# Mutations in a nanobody directed at a CdiI domain protein

The target is a CdiI immunity protein domain-containing protein from Oceanospirillum.

Target sequence: MMYADLIDEVDFKELLISFGAPVSASNNLKECQQLVSDWLKTSPDMRKSVADGFNALEDSGNTLLPEIHDFIRDVLAESH

Starting nanobody, numbered sequentially: QVQLVESGGGLVQPGRSLRLSCAASGYLVGFYNIAWYRQAPGKQRELVASIFFPVGINYADSVKGRFTISRDNGKNTVYLQMNSLKPEDTAVYYCNVNNLDYWGQGTQVTVSS

The two are predicted to dock like this:
């Protein structure tokens, strides 16, 4: 039996920061969502790469907290 | 246009070190599971090391303790630090994205006195 890793809020924020999203560890997840959504509206070059990455994360076999699923769903819906 | 470019290979003496790089374009490596494989002449390609988001790392038994895989998301690059190299490590090394069926060109590592 393989363990699925739990991806928590800290892990997810570190990922966002690592590829240049304009968020910080002190932002809560709702603040991060708005900042990322606004950033993607003005950064079309990043939009596809981030969307593909979010979809890959959902498909990875890791367990995401419900609020991270909601984050991804809502950001992707706003970006198309 | 997804591309993986391996680099850092070379000819080195046994006991020396090399650091391989896998630079990616077209996707953000931090989201994906990335693996190094190697293939020596006349042999099948074999897994060497894998790095998973967020923290998972696996190594082939033959390289444990000598090789270290790591990721720098800011440079969109995955590394393989190869220490204490042996002639048996001679191979072409490839990086691969396990979510996509895409292979780079590879980088040759030759360990010989």
């Amino acid at each position: 039996m393989m363990y699925a890793d739990l991806i928590d809020e800290v892990d997810f924020k570190e990922l966002l920061i690592s590829f240049g999203a304009p968020v910080s560890a002190s932002n809560n997840l709702k603040e991060c969502q708005q900042l990322v959504s606004d950033w993607l509206k003005t950064s079309p070059d990043m939009r596809k790469s981030v969307a593909d990455g979010f979809n890959a994360l959902e498909d990875s076999g890791n367990t995401l907290l419900p609020e991270i699923h909601d984050f991804i769903r809502d950001v992707l819906a706003e970006s198309h | 246009q997804v591309q993986l470019v391996e680099s850092g290979g070379g000819l080195v003496q046994p006991g020396r070190s090399l650091r391989l790089s896998c630079a990616a374009s077209g996707y953000l490596v931090g989201f994906y599971n990335i693996a190094w494989y190697r293939q020596a002449p006349g042999k099948q390609r074999e897994l060497v090391a894998s790095i998973f988001f967020p923290v998972g790392i696996n190594y082939a038994d033959s390289v444990k303790g000598r090789f270290t895989i790591s990721r720098d998301n800011g440079k969109n690059t995955v590394y393989l630090q190869m220490n204490s190299l042996k002639p048996e490590d001679t191979a072409v090394y490839y990086c691969n994205v396990n979510n996509l069926d895409y292979w780079g060109q590879g980088t040759q590592v030759t360990v010989s006195s």

Every structure and binding outcome here comes from computation rather than measurement.

## Design 1

The binder's Leu28 changes to Glu, Tyr32 to Phe and Phe53 to Leu. On the target, Leu28 touches Phe19, Met46, Ser49 and Val50; Tyr32 touches Ala56; and Phe53 meets Ile7, Leu15 and Leu57, with a backbone hydrogen bond to Asn62.

The expectation is that these mutations greatly weaken binding, so the starting sequence remains the incumbent. No reliable complex emerges. Placing glutamate among largely nonpolar residues is plausibly costly, but that mutation is not isolated.

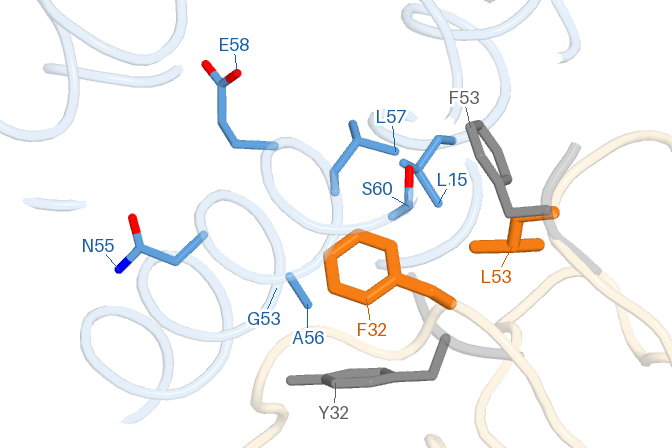
Phe53 to Leu and Tyr32 to Phe (old side chains gray, new orange) are overlaid on the earlier pose near target Leu15, Ala56 and Leu57 (blue). Only one of the repeated predictions is pictured each time, with dashes for its possible hydrogen bonds; the text counts only contacts that most of the models share.

## Design 2

Tyr32 to Arg replaces the CDR1 ring resting against target Ala56. The variant shows sharply reduced predicted binding and cannot be placed with confidence. A flexible, charged chain may cover this small helical residue less well than a flat ring does.

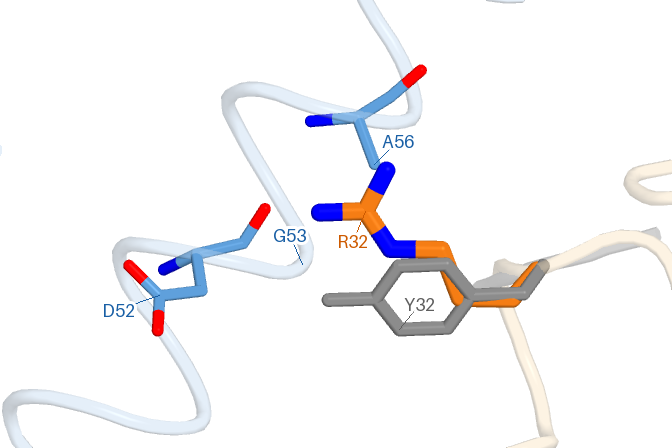
Tyr32 to Arg is overlaid on the earlier pose beside target Asp52, Gly53 and Ala56.

## Design 3

The mutations are Tyr27 to Asp, Leu28 to Tyr and Pro54 to Ile. Tyr27 grazes target Ser49, Leu28 occupies the patch around target Phe19 and Val50, and Pro54 contacts target Asp11.

Following these changes, the nanobody is expected to bind far less tightly. Its placement is uncertain. Tyrosine may be too bulky at position 28, although either other mutation could contribute.

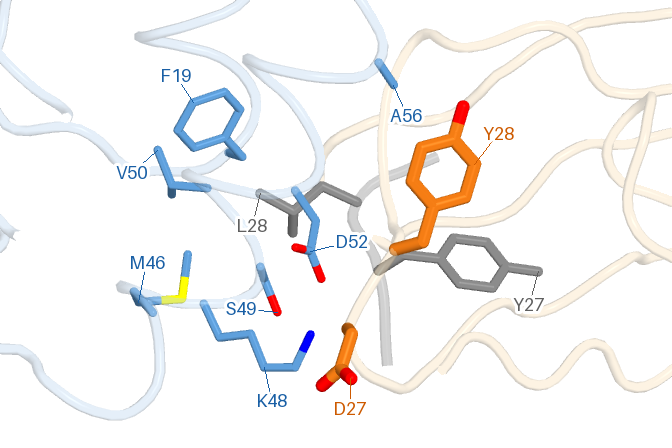
Leu28 to Tyr and Tyr27 to Asp are superimposed on the earlier pose near target Phe19, Ser49 and Val50.

## Design 4

Phe31 to His alters a CDR1 residue lying against target Leu15, Phe19, Gly53 and Phe54. With this mutation, predicted binding suffers severely, and no dependable pose remains. Histidine keeps a ring but is smaller and more polar, which probably suits this hydrophobic surface poorly.

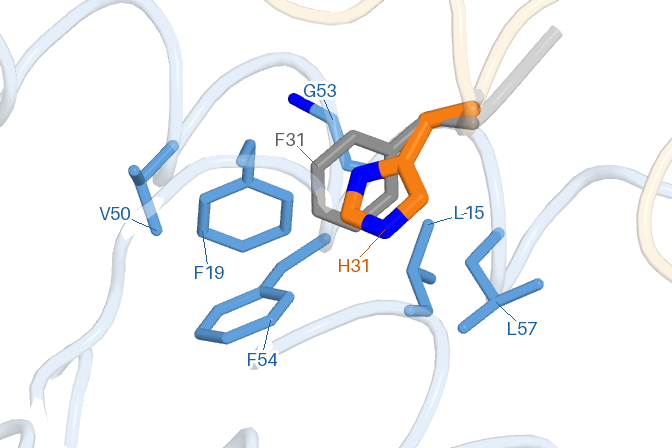
Phe31 to His is overlaid on the earlier pose among target Leu15, Phe19 and Phe54.

## Design 5

Tyr27 changes to Val, Phe31 to Leu and Phe53 to Leu. Tyr27 brushes target Ser49, while both phenylalanines contact target Leu15 and neighboring nonpolar residues.

If these mutations are made, the incumbent is predicted to be much the better binder. The variant's binding mode is unresolved. Leucine preserves hydrophobicity, so ring size or shape may also matter.

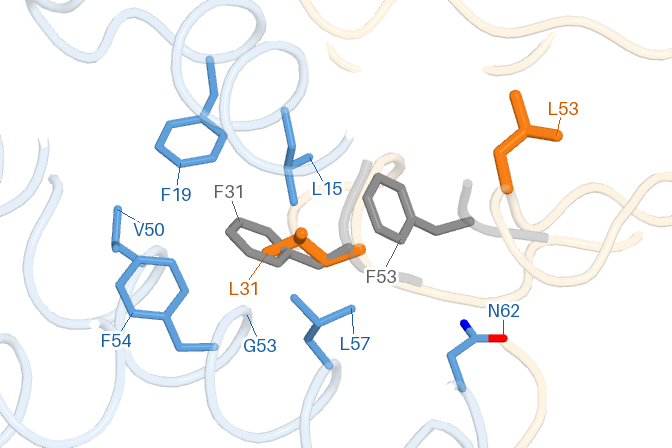
Phe31 to Leu and Phe53 to Leu are superimposed on the earlier pose near target Leu15, Phe19 and Leu57.

## Design 6

Pro54 to Lys changes the CDR2 residue that sits against target Asp11. According to the prediction, the variant binds better than the incumbent, and it is carried forward.

Lys54 forms a salt bridge with target Glu14, and binder Phe52 gains contacts with target Ile7 and Asn62. A positive charge likely complements this acidic stretch of helix, and removing proline may also let the loop settle differently.

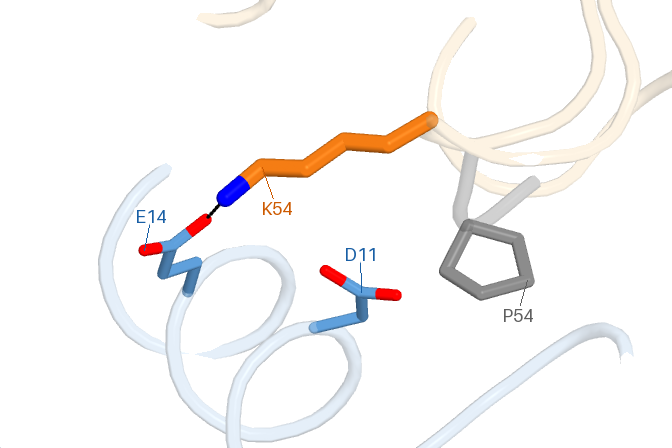
Pro54 to Lys appears beside target Asp11 and Glu14, with the old binder laid onto the new pose.

## Design 7

The Lys54 incumbent receives Gly26 to Asn, Tyr32 to Phe and Gly56 to Thr. Gly26 skims target Ser49, and Gly56 has no consistent partner. Tyr32 now touches target Gly53 and Ala56 and hydrogen-bonds to the Gly53 backbone.

These mutations are expected to weaken binding greatly. No trustworthy pose results. Loss of the tyrosine hydroxyl or of glycine flexibility could be responsible.

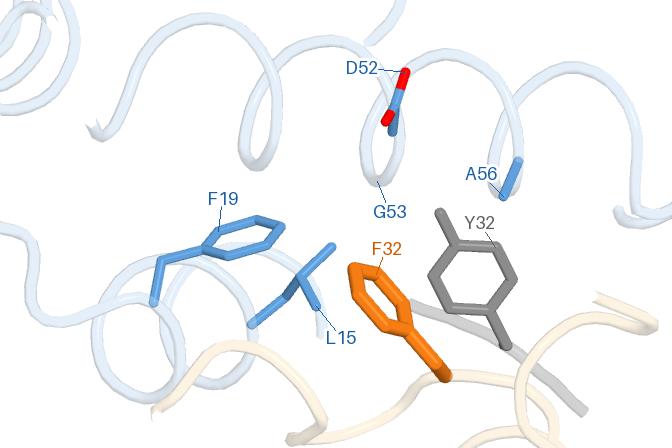
Tyr32 to Phe is shown with target Asp52, Gly53 and Ala56.

## Design 8

Tyr32 to Lys replaces the residue covering target Gly53 and Ala56. The variant shows much lower predicted binding, with no well-defined complex. As with arginine, a positively charged chain seems unable to substitute for tyrosine, despite the nearby target Asp52.

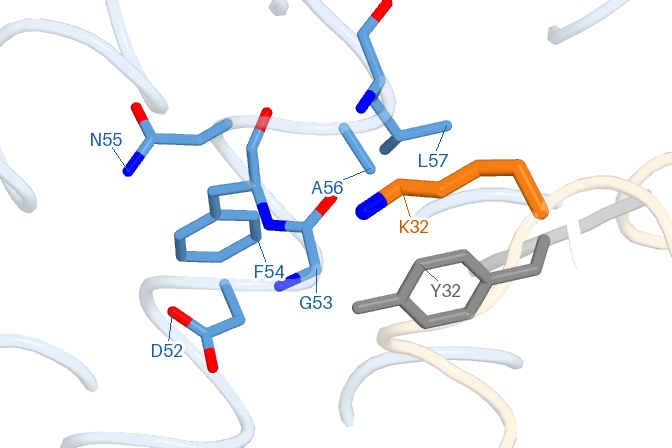
Tyr32 to Lys is overlaid on the earlier pose near target Asp52, Gly53 and Ala56.

## Design 9

Phe31 changes to Gln, Phe52 to Ser and Phe53 to Val. On the target, Phe31 contacts Leu15, Phe19, Val50, Gly53 and Phe54; Phe52 contacts Ile7, Leu57 and Asn62; and Phe53 contacts Ile7, Asp11, Leu15 and Leu57.

Following these mutations, the nanobody is predicted to bind far less tightly. It cannot be positioned reliably, probably because so much nonpolar surface is removed at once.

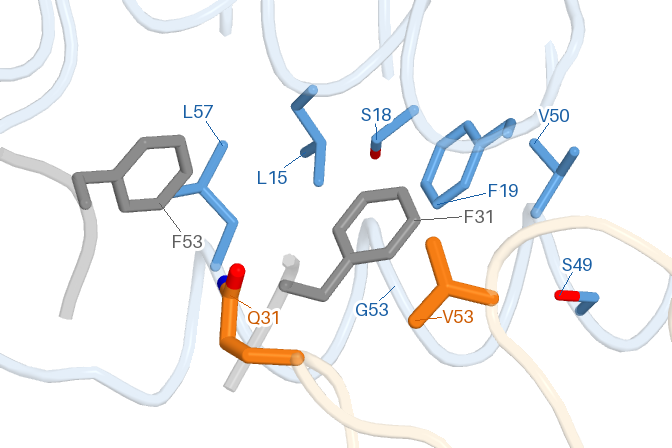
Phe31 to Gln and Phe53 to Val appear with target Leu15, Phe19 and Leu57.

## Design 10

Tyr32 to Phe, made alone, removes just the hydroxyl from the residue that hydrogen-bonds to target Gly53. Here, computed binding suffers heavily, and the pose becomes uncertain.

The ring alone is apparently insufficient, suggesting a polar role for the hydroxyl. This mutation could by itself account for the outcome of design 7.

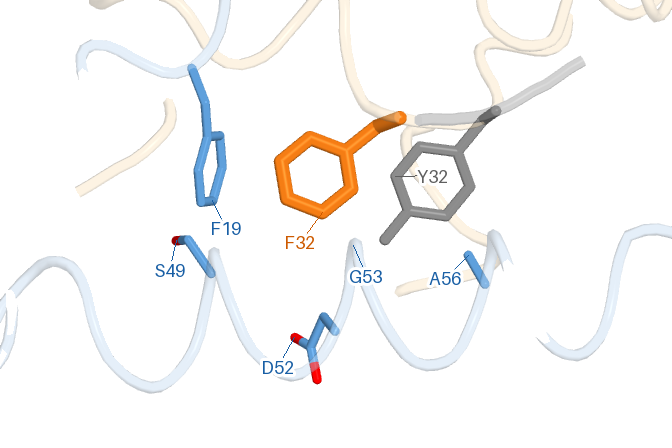
Tyr32 to Phe is drawn alongside target Ser49, Gly53 and Ala56.

## Design 11

The mutations are Phe53 to Met, Gly56 to Leu and Asn98 to Phe. Phe53 meets target Ile7, Asp11, Leu15 and Leu57, Gly56 lacks a stable contact, and Asn98 in CDR3 grazes target Ala56.

If these changes go ahead, the incumbent is expected to remain the better binder. Met53 retains those partners except Leu57, Leu56 only brushes target Tyr3, and Phe98 makes no lasting contact. Reduced packing at position 53 may contribute, with little compensation from the added hydrophobic side chains.

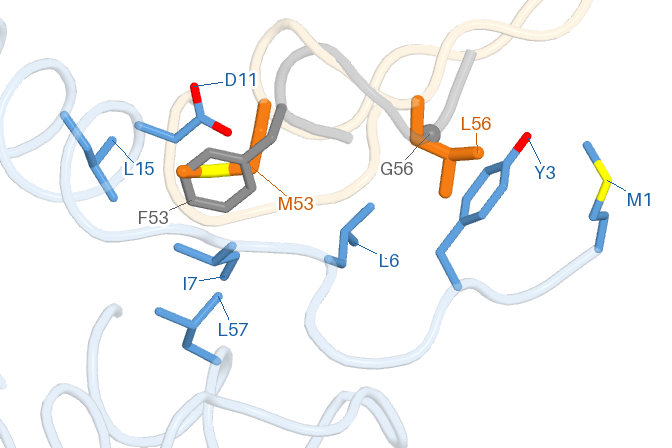
Phe53 to Met and Gly56 to Leu appear with target Tyr3, Ile7, Leu15 and Leu57.

## Design 12

Leu28 changes to Met, Phe31 to Tyr and Phe53 to Leu. Leu28 and Phe31 share target Phe19 and Val50, while Phe53 reaches target Ile7 and Leu57.

According to the prediction, the variant binds far worse than the incumbent. Its contacts cannot be assigned. An added hydroxyl in the nonpolar site of Phe31, or the missing ring at position 53, may be unfavorable.

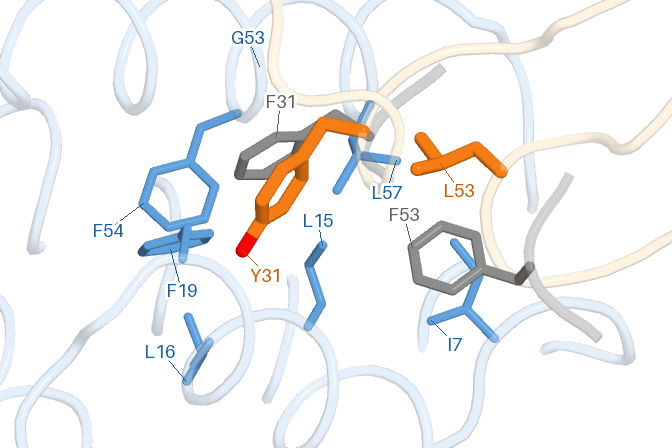
Phe31 to Tyr and Phe53 to Leu are overlaid on the earlier pose near target Ile7, Leu15 and Phe19.

## Design 13

Leu28 to Met accompanies Tyr32 to Phe and Phe52 to Tyr. The original residues contact, respectively, the target's Phe19 patch, its Gly53 and Ala56, and its Ile7, Leu57 and Asn62.

The expected effect is much weaker binding. No credible complex forms. Losing the Tyr32 hydroxyl is probably sufficient, so little can be inferred about the other mutations.

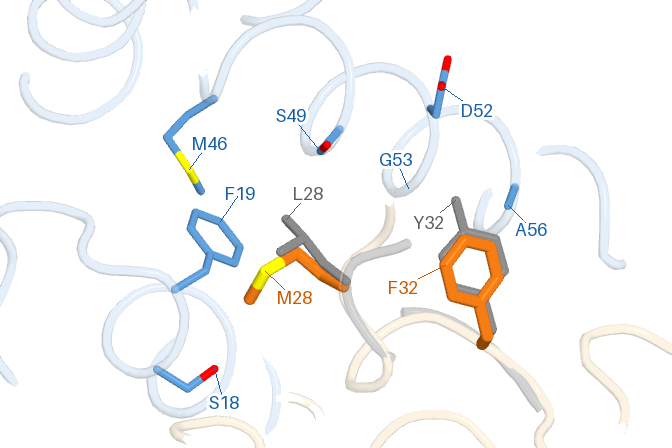
Leu28 to Met and Tyr32 to Phe are superimposed on the earlier pose near target Phe19, Met46 and Gly53.

## Design 14

Leu28 changes to Ser, Phe31 to Ile and Tyr32 to Phe. Together, the original CDR1 residues cover target Leu15, Phe19 and the helical face from Met46 to Ala56.

The variant shows greatly reduced predicted binding and no settled orientation. Smaller side chains at positions 28 and 31 may compound the loss of the hydroxyl.

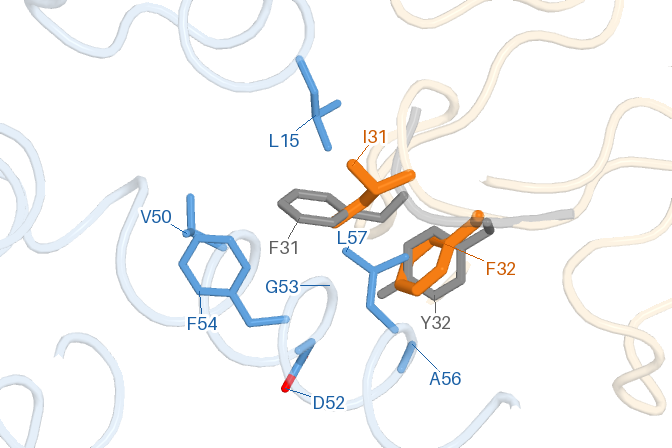
Phe31 to Ile and Tyr32 to Phe are overlaid on the earlier pose beside target Leu15, Gly53 and Ala56.

## Design 15

The mutations are Phe31 to Tyr, Phe53 to Leu and Gly56 to Ser. Both rings lie against target Leu15, whereas Gly56 has no persistent partner.

With these substitutions, the nanobody is predicted to bind much less tightly, and its pose is unreliable. The pair shared with design 12 is the likely cause, though neither member is tested alone.

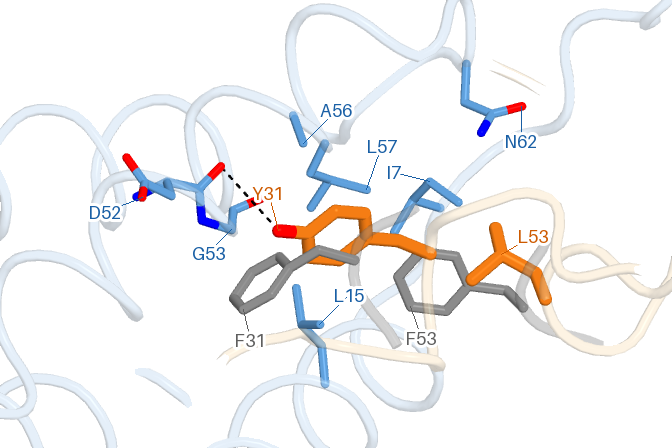
Phe31 to Tyr and Phe53 to Leu are shown with target Ile7, Leu15 and Leu57.

## Design 16

Tyr27 changes to Met, Leu28 to Ile and Phe53 to Trp. Tyr27 has no stable contact in the incumbent. Leu28 touches target Phe19, Met46, Ser49 and Val50, and Phe53 touches target Ile7, Asp11, Leu15 and Leu57.

For this combination, predicted binding improves, and all three mutations join Lys54 in the new incumbent.

Trp53 keeps the old partners and adds target Phe12, Ile28 gives up target Met46, and Met27 skims target Ser49. Binder Phe52 trades target Asn62 for Tyr3, Lys54 gains packing against target Asp11, and framework Asn73 loses its hydrogen bond and packing with target Ser18. The larger indole plausibly fills the hydrophobic site more completely, but its contribution is not isolated.

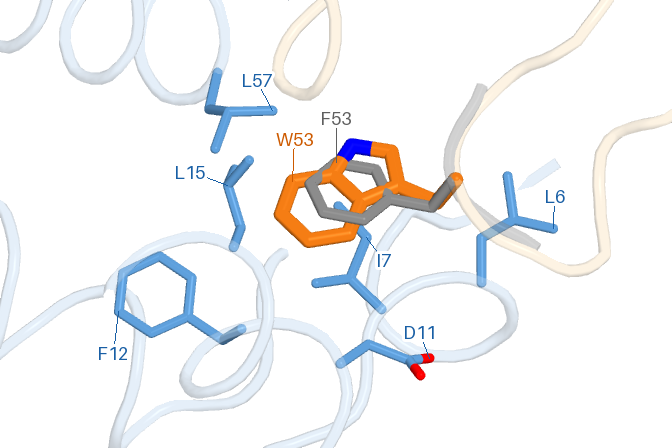
Phe53 to Trp appears among target Ile7, Asp11, Phe12, Leu15 and Leu57.

## Design 17

Gly26 changes to Ser, Phe31 to Tyr and Tyr32 to Arg. On the target, Gly26 brushes Ser49, Phe31 contacts Leu15, Phe19, Gly53, Phe54 and Leu57, and Tyr32 covers Gly53 and Ala56.

If these mutations are introduced, the incumbent is predicted to be by far the better binder. No dependable complex results. Arg32, already unfavorable alone in design 2, could explain this.

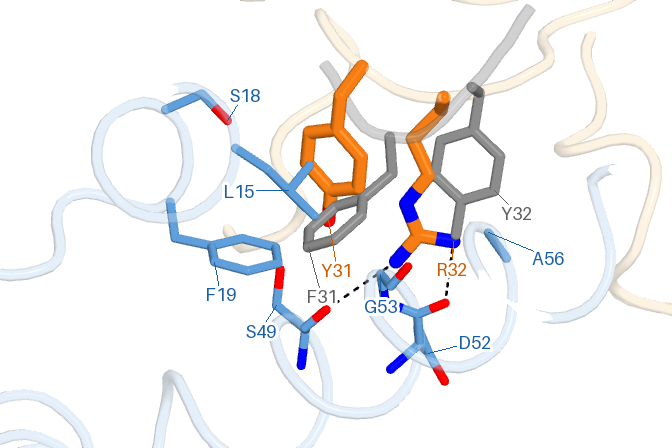
Phe31 to Tyr and Tyr32 to Arg are shown with target Leu15, Phe19, Gly53 and Ala56.

## What the target wants from a binder

Design 16 is the best overall, carrying Tyr27 to Met, Leu28 to Ile, Phe53 to Trp and Pro54 to Lys. It is predicted to bind far better than the starting nanobody, with moderate confidence in the modelled interface.

Final sequence: QVQLVESGGGLVQPGRSLRLSCAASGMIVGFYNIAWYRQAPGKQRELVASIFWKVGINYADSVKGRFTISRDNGKNTVYLQMNSLKPEDTAVYYCNVNNLDYWGQGTQVTVSS

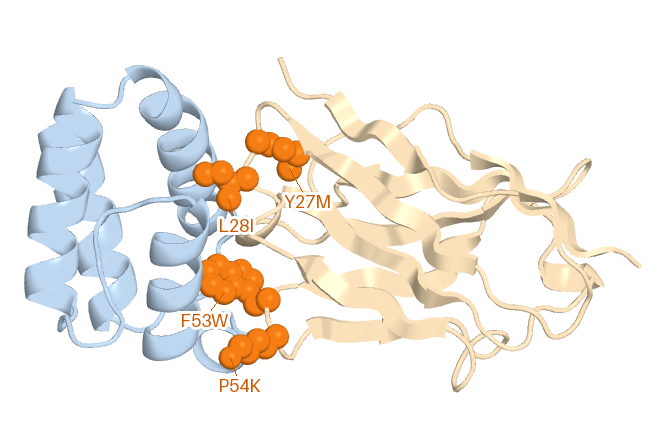
The final complex shows the target in pale blue and the binder in pale orange, with side chains that differ from the start as orange spheres.

The predictions favor hydrophobic coverage of the target's helices by CDR1 and CDR2. In CDR1, this means leucine or isoleucine at position 28, against target Phe19 and Val50, and phenylalanine at 31, against target Leu15, Phe19 and Phe54. Position 32 favors tyrosine over target Gly53 and Ala56. Its hydroxyl appears important, although the hydrogen bond is absent from the starting and final models, so the contacts do not fully explain why.

In CDR2, the predictions favor large aromatic residues: Phe52 against target Tyr3, Leu6, Ile7 and Leu57, and Trp53 reaching target Phe12. Beside them, Lys54 forms salt bridges with target Asp11 and Glu14. Binder Val55 and Asn73 touch target Leu6 and Leu15, respectively, but are never varied.

The clearest changes to avoid are histidine at binder position 31 and phenylalanine, lysine or arginine at 32, each strongly disfavored alone. Combined mutations suggest, less directly, avoiding polar residues at 28 and smaller, nonaromatic side chains at 31, 52 and 53.